Engineer: This mostly helical site is crowded with glutamates, with a few basic and hydrophobic side chains among them. How does an antibody cover so many charges when stripping their water costs energy? The target is a DUF342 domain-containing protein from Actinomycetes.

Target sequence: MDDAEIREQLKELEAELARLRASAADIRREIGERWDAPTDAAEIAMVITNAEQQESLIETLEARRERLLQKLGSS

Starting Fv, numbered sequentially along each chain: VH: QVQLVQSGAEVKKPGASVKVSCKASGYIFTLNNIHWVRQAPGQGLEWMGEIRLLIDTTNYNEKFKSRVTMTRDTSTSTVYMELSSLRSEDTAVYYCARDDGLPAFALWGQGTTVTVSS VL: DIQMTQSPSSLSASVGDRVTITCRASQGIFSELAWYQQKPGKAPKLLIYSASNLETGVPSRFSGSGSGTDFTFTISSLQPEDIATYYCQQGFLSPYTFGQGTKLEIK

The predicted pose of the binder on its target:
């Protein structure tokens, strides 16, 4: 993979990370705004499960970005 | 009310360890990541690492990786940062901070002063 | 590590002045940049995230712009309570790094 291909993949990856992070931030702010009152335990569990999946995907994509940046550093 | 409250000031000798606590309240503790940032007297801000509570992973600044450990106690909604083999240059105010899903910190603890002197 | 360089290191201005601080990253960080205000003895306060988004509760005289490597923070009309040190911070790649700070004083 040449540098131009790596840079294109990094651009696409950063766009995906930006979307995921914005979605996560919106959900967390929305919950924080509503949290000063009791909420259904089933709703909370579902939100937490979805947030876990998002965070795991974000961490995976961050690791991939780091590997791609490393490839640019070695070329 | 949403807040992070840290443990009190510490005075340590070189070679010792310090463990600073950061207690979260007013929000779902595991939902947000907690970061640690320190500030030496008269100096700027230095990121030390993070703990991602949802997936129970840590990510440390390589500068501190051999000496820092971040842990959590979910039953008390508390995060801990332990720094070992202290040196005089570790004298600083240590802050915990929460990010909202972006590595940008809207909520900070009040800071814990750690002084390392012989 | 990504180095963040702020300019100027210190600044004196009068109430009502337009104040501009710049922050330059040693490599592209897209728009993953935040601006903080810190007053003596206090924790930093987030003003702007993602380069240009104003944090909830922050007065509209504060703004940010830029992408890639060059970023600008502006106070449109300086108020007495804006006396502080200002920091930029990149959130693109760990270790997340801060600029060295800009100390803002009133003339």
């Amino acid at each position: 993979m040449d540098d131009a291909e790596i840079r294109e993949q990094l651009k696409e990856l950063e766009a995906e990370l930006a979307r995921l992070r914005a979605s996560a931030a919106d959900i967390r702010r929305e919950i924080g705004e509503r949290w000063d009152a009791p909420t259904d335990a089933a709703e909370i569990a579902m939100v937490i499960t979805n947030a876990e999946q998002q965070e795991s995907l974000i961490e995976t994509l961050e690791a991939r970005r780091e590997r791609l940046l490393q490839k640019l550093g070695s070329s | 009310q949403v807040q992070l409250v840290q443990s009190g000031a510490e005075v340590k000798k070189p070679g010792a360890s310090v463990k600073v606590s950061c207690k979260a309240s007013g929000y779902i503790f595991t939902l947000n990541n907690i970061h640690w940032v320190r500030q030496a007297p008269g100096q700027g801000l230095e990121w030390m690492g993070e703990i991602r509570l949802l997936i129970d992973t840590t990510n440390y600044n390589e500068k501190f990786k051999s000496r820092v450990t971040m842990t959590r106690d979910t039953s008390t909604s508390t995060v801990y940062m332990e720094l070992s083999s202290l040196r005089s240059e570790d004298t600083a105010v240590y802050y915990c901070a929460r990010d909202d899903g972006l590595p940008a910190f809207a909520l900070w603890g009040q800071g814990t002063t750690v002084t390392v002197s012989s | 590590d990504i180095q963040m360089t702020q300019s100027p290191s210190s600044l004196s201005a009068s109430v009502g002045d337009r104040v501009t601080i710049t922050c330059r990253a040693s490599q592209g960080i897209f728009s993953e940049l935040a601006w903080y205000q810190q007053k003596p003895g206090k924790a930093p306060k987030l003003l702007i995230y993602s380069a240009s988004n104003l944090e909830t509760g922050v007065p509209s005289r504060f703004s940010g712009s830029g992408s890639g490597t060059d970023f600008t923070f502006t106070i449109s009309s300086l108020q007495p309570e804006d006396i502080a040190t200002y920091y930029c911070q990149q959130g693109f790649l760990s270790p997340y790094t801060f600029g060295q700070g800009t100390k803002l004083e009133i003339k």

Analyst: The structures and binding outcomes here are all predictions, with no experimental measurements behind them.

Engineer: Take heavy I55→N, heavy D100→E and light F92→E. The isoleucine rests on target E55, S56 and E59, the aspartate grazes target A24, A25 and R28, and the phenylalanine covers target E14, R65 and L69. Which way does affinity move?

Analyst: Sharply downward, by prediction, with no reliable pose. Trading hydrophobic contacts for polar groups, including an acid beside target E14, may be responsible.

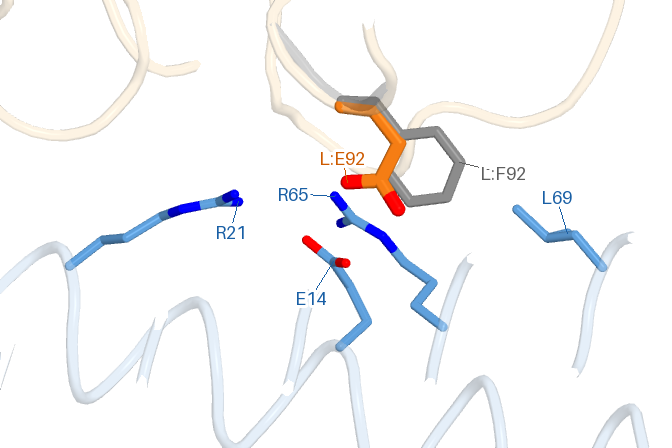
Light F92→E is overlaid near target E14, R65 and L69, with the old side chain gray, the new one orange and target residues blue. These views use one predicted model apiece and draw its polar contacts as dashes; the text follows the consensus of the predictions, so the two can differ.

Engineer: What is the impact of heavy L54→Q and I55→Y? The leucine lies against target A51, E52 and E55, beside the isoleucine's patch.

Analyst: Strongly negative, in the prediction. The pose is uncertain, but this helix may prefer aliphatic partners against the carbon stems of its glutamates.

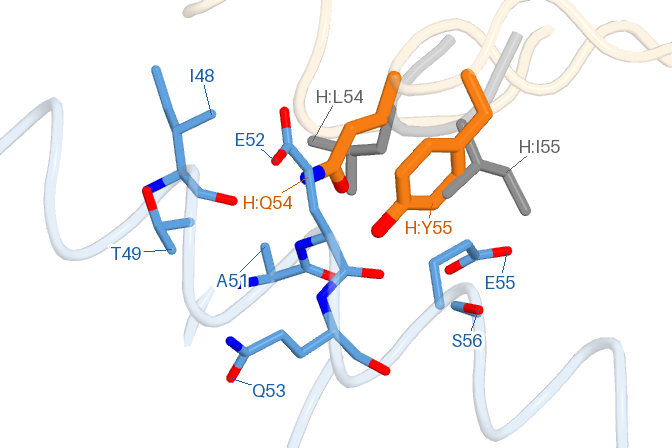
Heavy L54→Q and I55→Y are overlaid near target A51, E52, E55 and S56.

Engineer: Consider light E32→R, L93→D and Y96→R. The glutamate sits near like-charged target E14, the leucine touches target L69, and the tyrosine skims target E62. Tighter or looser than the parent?

Analyst: Far looser, as modelled, with no dependable placement. Any relief of repulsion may be outweighed by putting an acid against target L69.

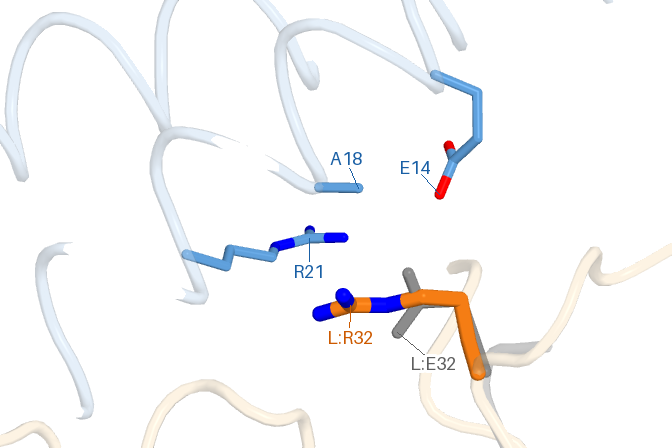
Light E32→R is overlaid near target E14, A18 and R21.

Engineer: Where does affinity go with heavy L31→F and R52→L? The leucine contacts target R28 and I31, its backbone hydrogen-bonding to the former. The arginine forms salt bridges with target E55 and E62.

Analyst: Predicted affinity falls steeply, and no clear pose emerges. Leucine cannot make those salt bridges, a plausible cause, though the phenylalanine could contribute.

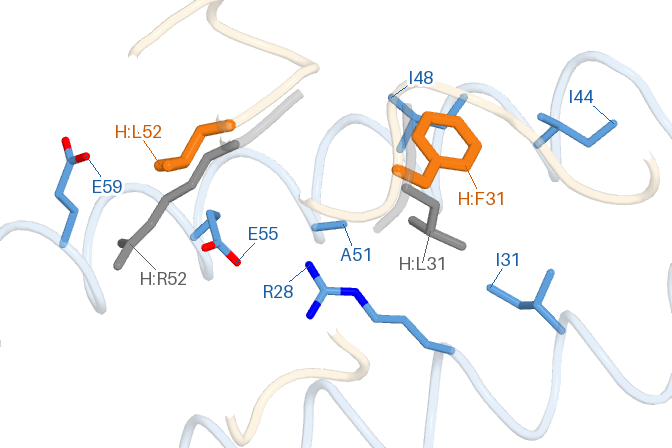
Heavy L31→F and R52→L are overlaid near target R28, I31 and E55.

Engineer: How would you describe the effect of heavy L31→V, at that same contact, with light Y49→F, a framework position lacking steady target contact?

Analyst: Negative for computed binding, with the pose unsettled. Valine may fit against target R28 and I31 less well than leucine.

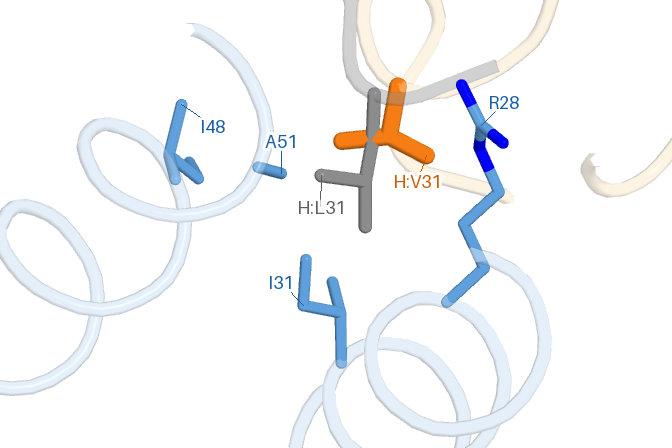
Heavy L31→V appears beside target R28, I31 and I48.

Engineer: Does the mutant with heavy D100→A, G101→S and P103→R bind more tightly or loosely? These CDR-H3 residues only brush the target, between R21 and R28.

Analyst: Much more loosely, the prediction says, without a trustworthy pose. Glycine and proline may shape the loop, and the new arginine could repel target R21.

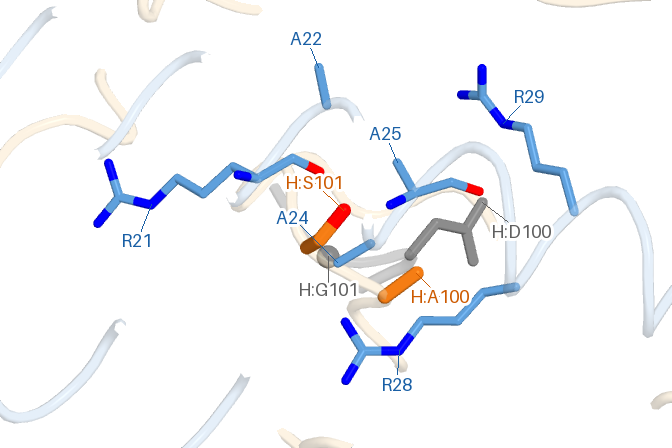
Heavy D100→A and G101→S are overlaid near target R21, A25 and R28.

Engineer: Which direction for heavy L31→F, L53→I and G101→Y? The first position meets target R28 and I31, the second has no lasting contact, and the third grazes target R21 and R28.

Analyst: Far downward in expected affinity. No pose is convincing, and the added rings may simply lack room.

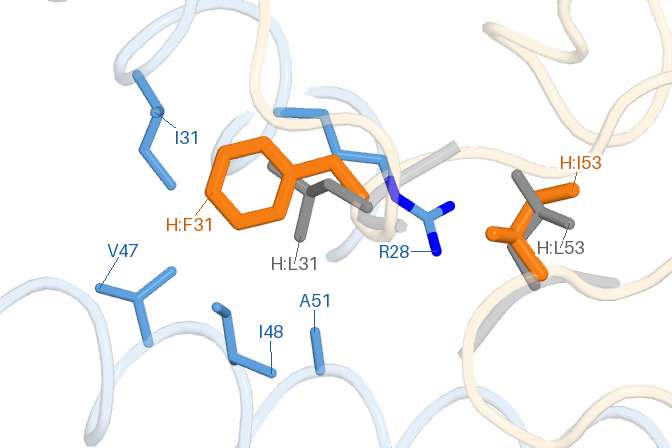
Heavy L31→F and L53→I are overlaid near target R28, I31 and I48.

Engineer: What impact do heavy I28→L and light F92→Y have? The isoleucine leans on target W35. The phenylalanine covers target E14, R65 and L69, with a backbone hydrogen bond to that arginine.

Analyst: Positive for predicted binding, so this mutant becomes the parent. Heavy L28 reaches target I48 as well as W35, while light Y92 preserves the old contacts. Broader hydrophobic packing may help, but neither mutation is tested alone.

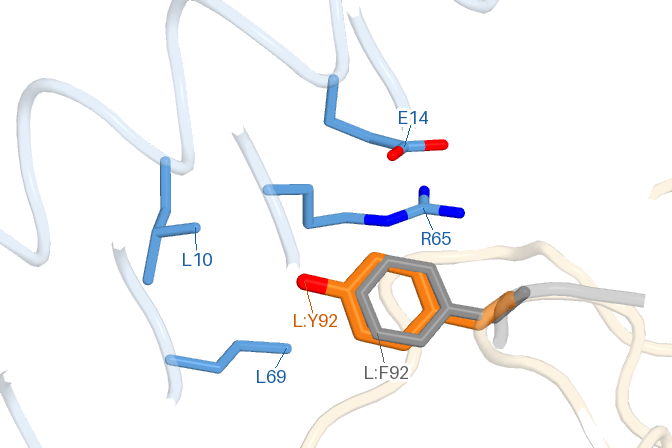
Light F92→Y appears among target L10, E14, R65 and L69.

Engineer: Tighter or looser with heavy L31→V, N33→Y and R52→N? The leucine meets target R28 and I31, the asparagine hydrogen-bonds to target E55, and the arginine pairs with target E55 and E62.

Analyst: Much looser, as computed, and without a settled pose. Dismantling the polar network around target E55 is a likely cost.

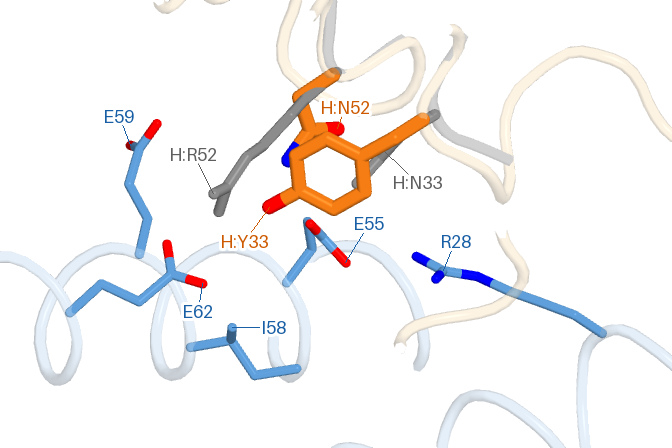
Heavy N33→Y and R52→N are overlaid near target E55, E59 and E62.

Engineer: Which way does affinity move with heavy L31→Y and N33→K, starting from those same contacts?

Analyst: Steeply downward, in the model, and placement is unreliable. Lysine complements target E55 in charge but may be too long here, or the tyrosine may crowd its neighbors.

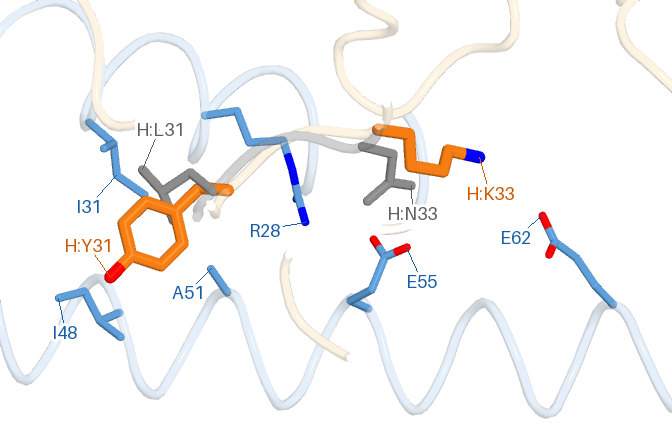
Heavy L31→Y and N33→K appear beside target R28, I31 and E55.

Engineer: How would you describe the impact of heavy N32→Y and T57→R? The asparagine hardly reaches target R28, while the threonine touches and hydrogen-bonds to target E59.

Analyst: Positive for expected binding, and both mutations join the parent. Heavy Y32 lies against target R28 and G32, hydrogen-bonding to the arginine's backbone. Heavy R57 forms a salt bridge with target E59. Light Y92 also gains a hydrogen bond to target E14, while heavy R52 loses packing against target E55 and E59. Both the added ring and the charge pairing could contribute.

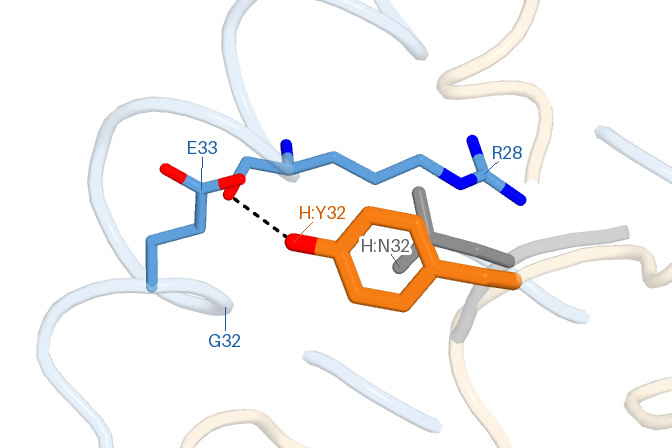
Heavy N32→Y appears beside target R28, G32 and E33.

Engineer: Is binding tighter or looser with heavy L54→N and light Y49→E? The leucine rests on target A51, E52 and E55, and the tyrosine has no steady target partner.

Analyst: Far looser, by prediction, with no credible pose. Like glutamine earlier, asparagine may be too polar for that patch, and another acid could repel this target.

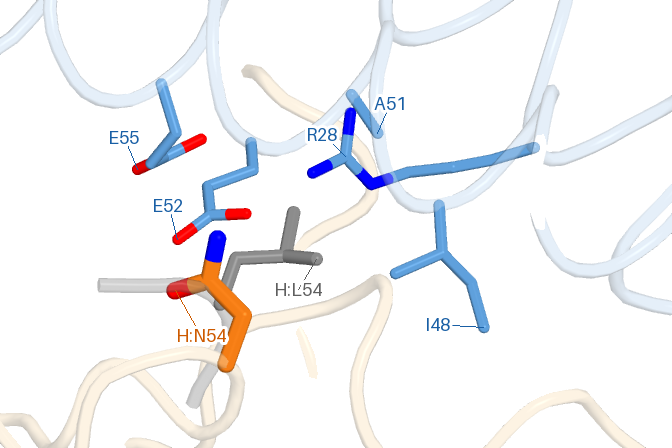
Heavy L54→N is overlaid near target A51, E52 and E55.

Engineer: Where do heavy G101→K and light Y49→R take affinity? The glycine skims target R21 and R28, and the tyrosine still lacks regular contact.

Analyst: A long way down, as modelled. The lysine touches target A25, the arginine finds no steady partner, and heavy I55 loses target E59. As with serine and tyrosine, replacing this glycine may distort the loop.

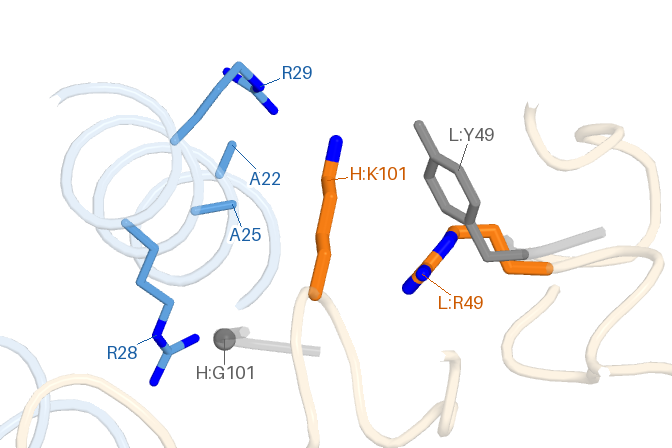
Heavy G101→K and light Y49→R appear with target A22, A25, R28 and R29.

Engineer: What is the effect of heavy A104→K, heavy A106→V and light Y96→W? Neither alanine steadily touches the target, and the tyrosine just brushes target E62.

Analyst: Positive for computed binding, making this the parent. None of the new residues holds a target contact. Heavy R52 regains packing against target E55 and heavy L102 reaches target A25, while heavy P103 loses target R21. Direct contacts don't explain the gain, though the loops may settle differently.

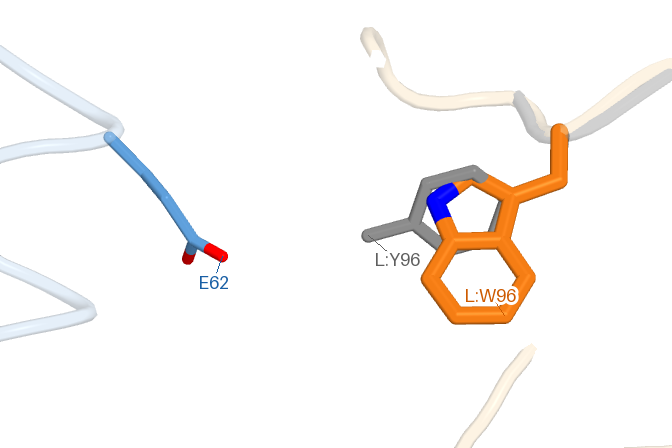
Light Y96→W appears with target E62.

Engineer: Tighter or looser with heavy Y27→V and T30→F? The tyrosine lies on target E33, and the threonine grazes target I48.

Analyst: Looser, the prediction says, so the parent stays. The valine meets target W35, the phenylalanine meets target I48, and heavy L28 and L31 gain packing against target I31. However, heavy L28 loses its packing and backbone hydrogen bond with target G32, and heavy Y32 loses its bond to target R28. The extra hydrophobic contact apparently cannot repay those losses.

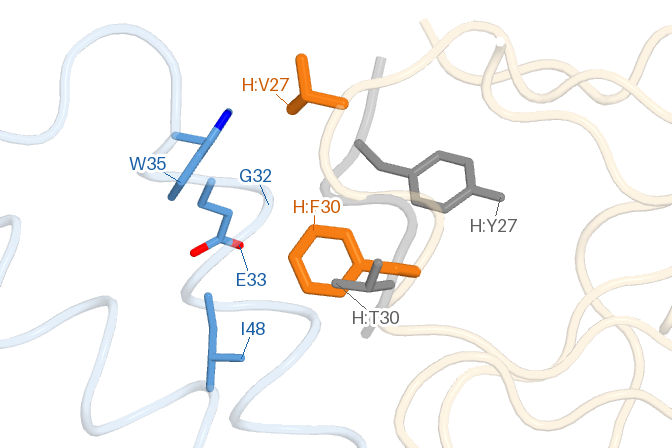
Heavy Y27→V and T30→F appear beside target G32, E33, W35 and I48.

Engineer: Which design is best overall?

Analyst: The one carrying heavy I28→L, N32→Y, T57→R, A104→K and A106→V, plus light F92→Y and Y96→W. It is predicted to bind far better than the start, with a confidently modelled interface.

Its sequence: VH: QVQLVQSGAEVKKPGASVKVSCKASGYLFTLYNIHWVRQAPGQGLEWMGEIRLLIDRTNYNEKFKSRVTMTRDTSTSTVYMELSSLRSEDTAVYYCARDDGLPKFVLWGQGTTVTVSS VL: DIQMTQSPSSLSASVGDRVTITCRASQGIFSELAWYQQKPGKAPKLLIYSASNLETGVPSRFSGSGSGTDFTFTISSLQPEDIATYYCQQGYLSPWTFGQGTKLEIK

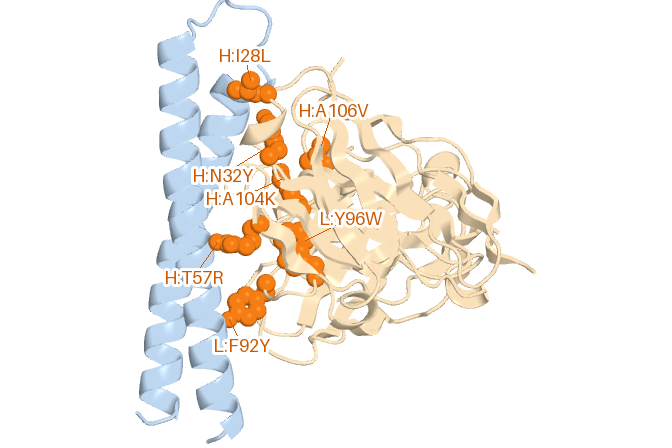
The final complex shows the target in pale blue and the binder in pale orange, with side chains changed from the start as orange spheres.

Engineer: So what does this target want?

Analyst: The predictions favor arginines at heavy 52 and 57 facing target E55, E62 and E59, supported by asparagine at heavy 33 and aliphatic side chains at heavy 54 and 55. Along target R28 to W35, they favor tyrosines at heavy 27 and 32 and leucines at heavy 28 and 31, with backbone hydrogen bonds intact and heavy R98 pairing with target E33. Heavy L102 covers target R21 and A25, light F30 and Y92 set rings against target E14, and light L93 meets target L69.

They disfavor replacing heavy L31 or G101, making hydrophobic contacts polar, and assuming that any added positive charge suits an acidic target. Every mutant combines mutations, so each single-position preference remains an inference.